The target, a secreted protein, had this sequence: MRMRRSLAAGLGAVTLLLALPASPASAADGEFRYRYVGTGGINLNGRLTDPESGVCIDIPETEGNNFPALAPQNLTDSAATVFLEAHCDGDVFFVMPPGRRLGDRLRFRSVVFS

The starting design, a helical minibinder of 69 residues, had this one: SDDLVKAFFAALRAGDFEKAFAIFLKMIEEFAKRLNSNNDDDDDDDEQKLLSKLYREFKRAYKKHRKSS

Modelled complex:
């Protein structure tokens, strides 16, 4: 039997959205692609490769005073749920089945894979 | 499914937020399968609203628990 999964201790609502790494078995297979606003206001390409499932992932290029990401493409084998707010906070989210692409109107700062 | 919703709230009442979140993601997965298998314009908006409400309930319960801890 494998080790139990654990939650990160002492963190807020975002902590409960993150499973502590006790099992290496849960990752979406493939890529999650997005565009983000880089230096000088230029849209650039970003990606998450084989992202861990069941944990909230903050889009790194959107942290701080940066603009949110846009144009997500879920090229993984798992459902992706993108959240407007960081830390998978708030209740504004959109569900993307495998293969779903959304356009420039969607804004997001975090994502979780099923 | 109605069983997942019942299990979700049971986990919330027990304070098992890791389990409640895992059940929420399972409901998301089931919703995503229906989005791929149906051609629009049926219950998708209603199900999206339900999932948003359940997530608000999850956050409310967790915030209440954190302040009590």

The site combined target strand residues, including F83, F93, V95, V112 and S114, with loop residues such as G54, C88 to D91, P97 and R100. The binder's second helix lay against target V112, F93, V95 and P97, while its third covered F93 and reached the acidic loop around D91. All structures and binding effects described here are computed predictions, not laboratory results. Each round made swaps in the parent, meaning the best binder so far, and was judged against it.

Round 1 made E29N, L35I, N36A and K63R. Binder E29 had grazed target S114, L35 had rested on target V95 and P97, N36 had also touched P97, and K63 had no lasting contact. The modelled interface improved, and this variant became the parent. N29 lay against target S114 and hydrogen-bonded to it, while binder L25 traded its backbone bond to S114 for packing. I35 and A36 both met target P97, I35 added a backbone hydrogen bond to target R100, and R63 formed a salt bridge with target D89. The new polar contacts may have helped, but no one swap could be credited.

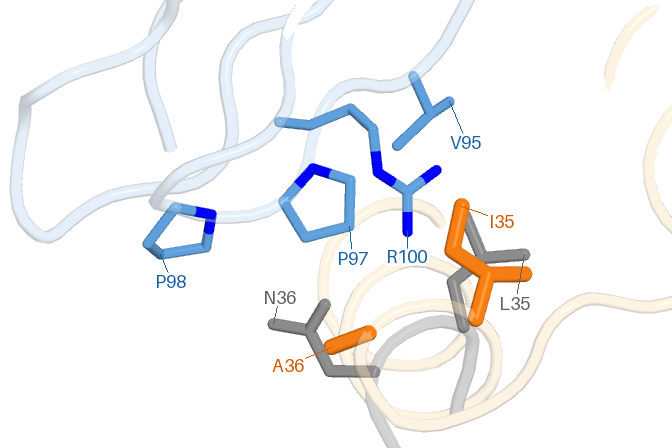
L35I and N36A beside target V95, P97 and R100, with old side chains in gray, new ones in orange and target residues in blue. Only one of the repeated predictions is pictured each time, with dashes for its possible hydrogen bonds; a bond that most other predictions lack is treated as absent in the text.

Round 2 tried I28S and Q48F. Binder I28 had packed against target V95, and Q48 had hydrogen-bonded to the backbone of target F93. Predicted affinity decreased sharply. S28 only brushed target T81 and V95, F48 leaned on F93 without the hydrogen bond, and the new bonds from binder N29 and I35 disappeared. Serine probably left a hydrophobic patch poorly covered, and phenylalanine has no polar group to offer a backbone.

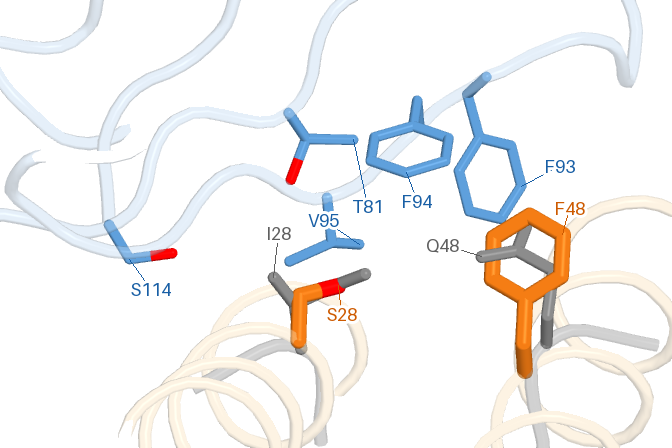
I28S and Q48F near target T81, F93 and V95.

In round 3 the swaps were K59L and Y62K. Binder K59 had lain against target D89 in a salt bridge, whereas Y62 had no regular partner. The pair was predicted to strengthen binding, and both were carried into the new parent. L59 settled on target G90, and K62 made no lasting contact. Glycine leaves its backbone exposed, so a leucine covering it may have been worth more than a flexible salt bridge, although an indirect effect of K62 could not be excluded.

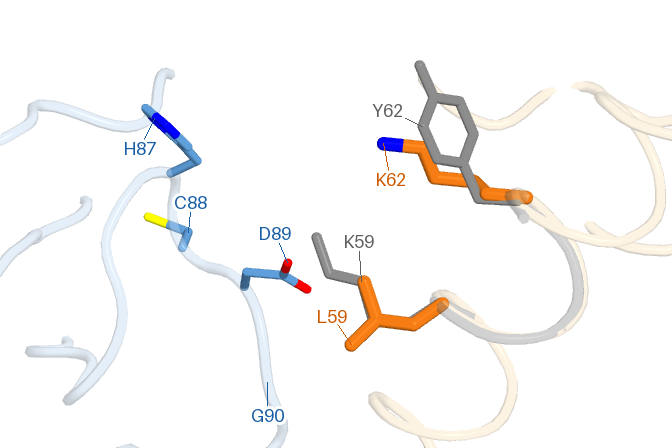
K59L and Y62K with the target loop from H87 to G90.

Round 4 combined F24Y, L25M, F31L and S52D. Binder F24 had touched target F93, L25 had sat among target G54, V112 and S114, and F31 had met target V95. Binder S52 had packed on target F93 and hydrogen-bonded to the backbone of D91. The modelled interface deteriorated severely. The variant could not be placed reliably, so its contacts offered no explanation. Putting an aspartate beside the target's acidic D91 was one plausible problem, and disturbing the hydrophobic face was another.

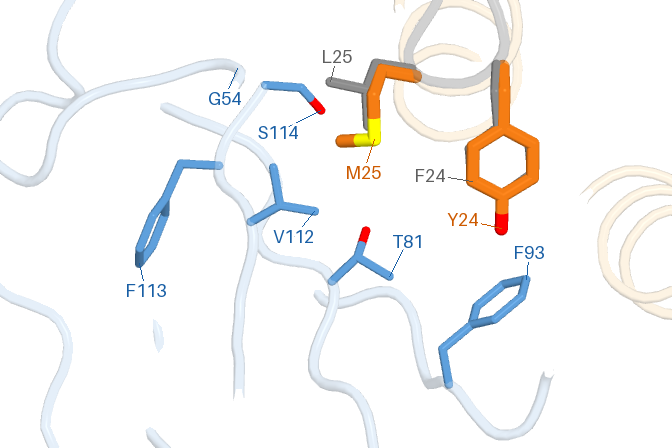
L25M and F24Y, laid onto the parent's pose, near target G54, F93, V112 and S114.

Round 5 paired D42G, at a binder position with no stable contact, with S52A, at the serine touching target D91 and F93. Predicted affinity was essentially unchanged, and the parent stayed. G42 remained out of contact, while A52 kept the packing on F93 and gave up the hydrogen bond. The serine's hydroxyl therefore seemed dispensable.

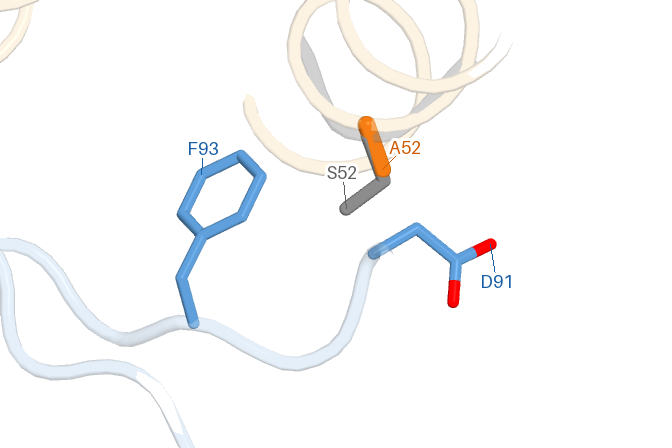
S52A next to target D91 and F93.

Round 6 brought N29E, Q48R, L51F and L59F. Binder N29 had bonded to target S114, Q48 and L51 had engaged target F93, and L59 had covered target G90. Together these swaps were predicted to weaken binding greatly. E29 scarcely reached S114, and R48 lost the backbone bond, lying instead on target F94 and close to the positive charge of target R100. F51 still met F93, while F59 rested on target D89. Lost hydrogen bonds and charge repulsion were likely contributors.

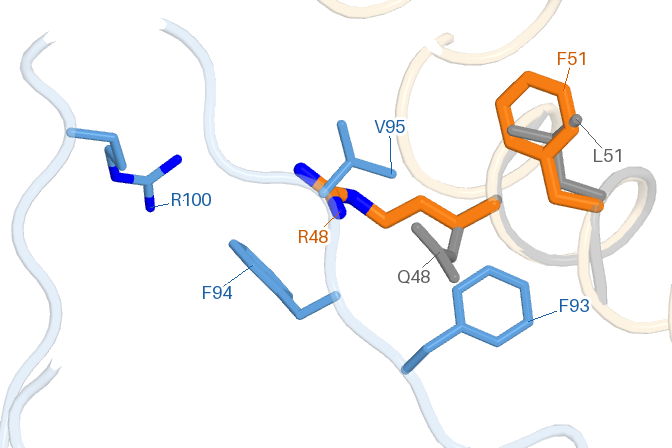
Q48R and L51F among target F93, F94, V95 and R100.

Round 7 introduced A36Y, L51T, S52W and R56N. Binder A36 had touched target P97, L51 and S52 had packed on target F93, and both S52 and R56 had bonded to target D91, the arginine through a salt bridge. Predicted affinity decreased steeply. No dependable binding arrangement emerged, leaving the cause uncertain. Large rings may not have fitted where small residues had been, and asparagine could not supply the charge that paired with D91.

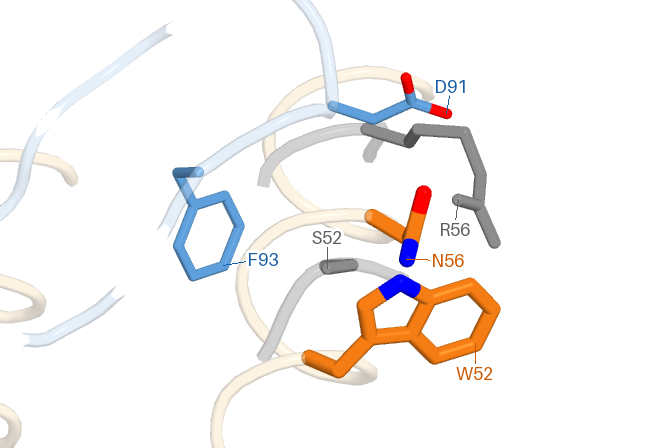
S52W and R56N with target D91 and F93.

Round 8 made N38G in a binder loop and D45E in the third helix, where neither old residue had consistently touched the target. The modelled interface held steady, and the parent was kept. The replacements also made no lasting contact, which probably explained why they mattered so little.

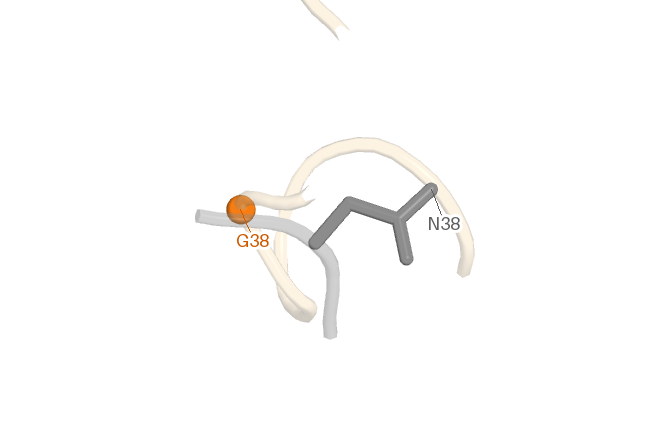
N38G, with no target residue near enough to be drawn.

For round 9 the swaps were F31Y, L51W, Y55M and R56K. Binder F31 had met target V95, L51 target F93, and R56 target D91. Binder Y55 had spanned target F83, G90 and F93 while hydrogen-bonding to the backbone of C88. The modelled interface deteriorated markedly. The binder shifted, with Y31 moving to target P97 and W51 touching both F93 and V95. M55 kept F83 and F93 but lost the loop, and K56 hardly reached D91. A looser hold on that loop, perhaps worsened by the bulky tryptophan, was a reasonable explanation.

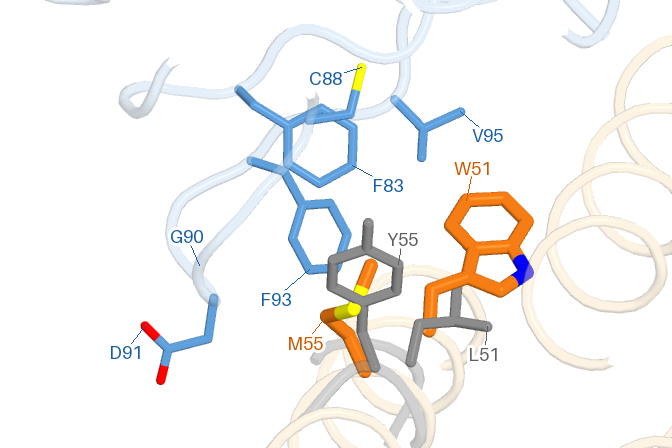
Y55M and L51W near target F83, C88, G90, F93 and V95.

Round 10 tested L25N, I28Q, N29S and R56N. Binder L25 had contacted target G54, V112 and S114, while I28, N29 and R56 had met target V95, S114 and D91 respectively. The set was predicted to weaken binding drastically. The variant had no trustworthy placement to inspect. Still, amides are costly to bury against valines, and the charge facing D91 had again been removed.

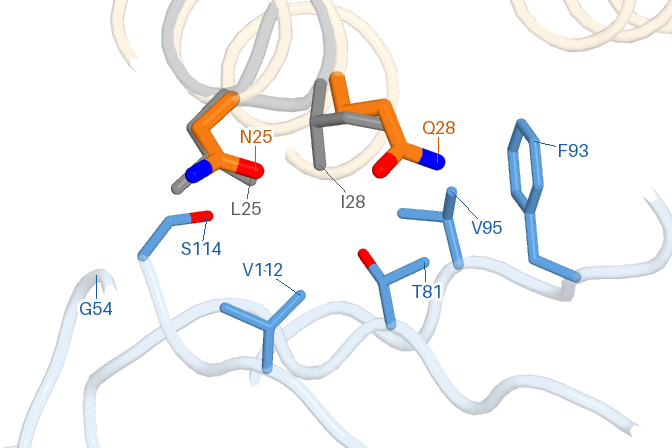
I28Q and L25N, laid onto the parent's pose, near target G54, V95, V112 and S114.

Round 11 made I35D, Q48A, S52A and R56H. In the parent, binder I35 had packed on target V95 and P97 with a backbone bond to R100, Q48 had bonded to target F93, S52 had touched target F93 and D91, and R56 had paired with D91. Predicted affinity decreased by a wide margin. D35 gained a salt bridge with R100 and kept P97 but left V95. A48 lost contact, A52 stayed on F93, and H56 met D91 with a hydrogen bond in place of the salt bridge. Since S52A had been tolerated before, the other swaps were the likelier causes, and the new charge pair did not make up the loss.

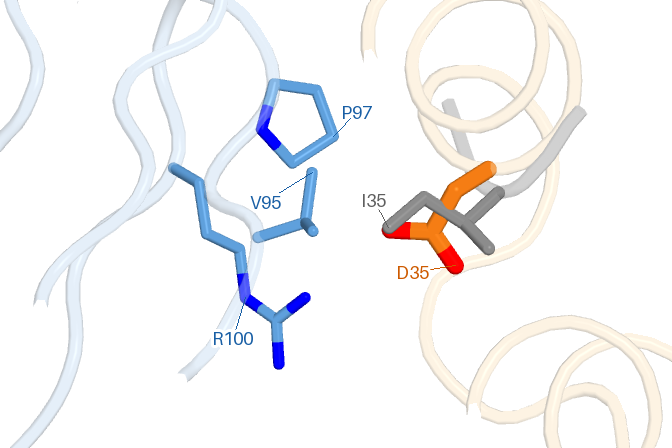
I35D beside target V95, P97 and R100.

Round 12 joined F17Y, at a binder position without a regular partner, to S52A, again at the serine beside target D91 and F93. Little change in binding was predicted, so the parent remained. Y17 stayed out of contact and A52 packed on F93, suggesting once more that a small side chain sufficed there.

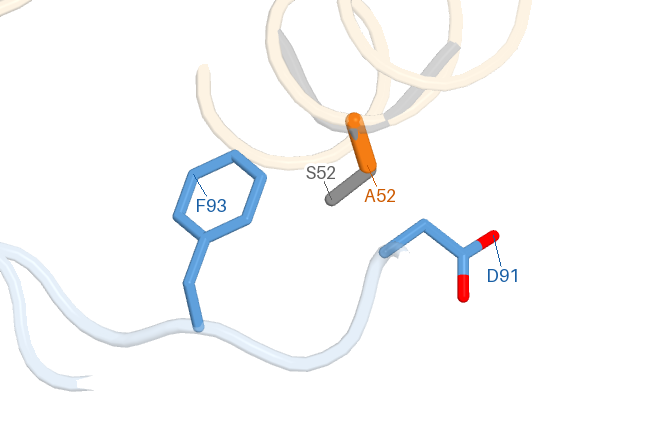
S52A with target D91 and F93.

Round 13 comprised F31H, D43E, K62R and H65Y. Of the old binder residues, only F31 had a persistent contact, with target V95. Predicted affinity stayed about level, and nothing was carried forward. H31 still lay on V95 and the other replacements found no partner, though binder I35 lost its backbone bond to target R100. Histidine's flat ring apparently stood in well enough for phenylalanine's.

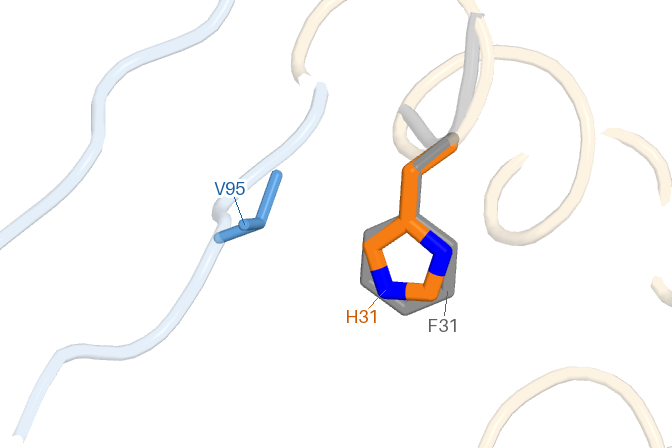
F31H against target V95.

Round 14 applied F21L, N29D, Y55R and L59F. Binder F21 had packed on target V112, N29 had bonded to target S114, and L59 had covered target G90. Binder Y55 had linked target F83 and F93 to the loop at C88 and G90. The modelled interface deteriorated badly. With no credible placement, the damage could not be traced, but arginine seemed a poor substitute for a ring nestled against phenylalanines.

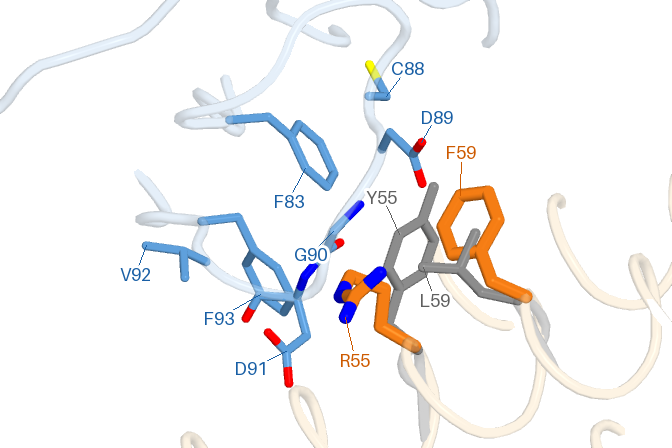
Y55R and L59F, laid onto the parent's pose, near target F83, C88, D89, G90 and F93.

Round 15 put F31H and S52A together, replacing the binder's ring on target V95 and its serine at target D91 and F93. The pair was predicted to leave binding much as it was, and the parent stood. H31 and A52 both kept their packing, while the bonds from binder position 52 to D91 and from I35 to target R100 were absent. Neither bond appeared essential.

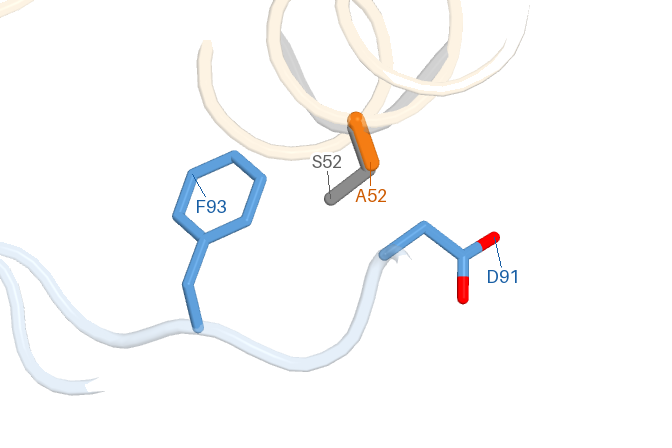
S52A alongside target D91 and F93.

Round 16 made K33R in the binder's second helix and D40P in a loop, both at positions lacking stable target contact. The modelled interface showed no appreciable change, and neither swap was kept. R33 and P40 also stayed clear of the target, so they probably had little means of affecting it.

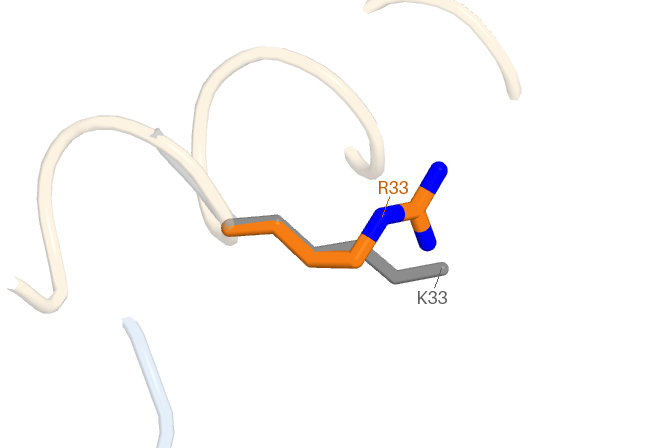
K33R, with no target residue close enough to be shown.

The best design overall came from round 3 and carried E29N, L35I, N36A, K59L, Y62K and K63R. It had a confidently modelled interface and was predicted to bind more strongly than the start, although the round 1 salt bridge from R63 was not among its contacts.

Its sequence was: SDDLVKAFFAALRAGDFEKAFAIFLKMINEFAKRIASNNDDDDDDDEQKLLSKLYREFLRAKRKHRKSS

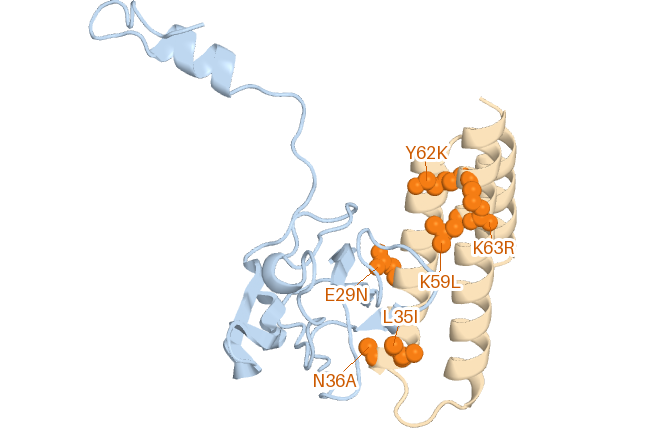
The whole final complex, with the target pale blue, the binder pale orange and side chains that differ from the start as orange spheres.

For this target, the predictions favored a hydrophobic face with polar contacts at its edges, though swaps made in groups left individual roles uncertain. Binder F21 and L25 covered target V112, F24 and L51 covered target F93, and I28, A32, I35 and A36 lay along target V95 and P97. Binder position 31 accepted a phenylalanine or histidine ring, and position 52 a small serine or alanine. At the target's acidic loop, the favored binder residues were tyrosine at 55 for both packing and a bond to C88, arginine at 56 for D91, and leucine at 59 over G90. Neutral amides suited binder positions 29 and 48, facing target S114 and the F93 backbone.

The predictions argued against variants that put polar residues at binder positions 25, 28 or 35, large rings at 36, 51, 52 or 59, or an acid at 52, and against those that replaced Q48, Y55 or R56. Swaps confined to positions out of contact with the target brought no predicted gain.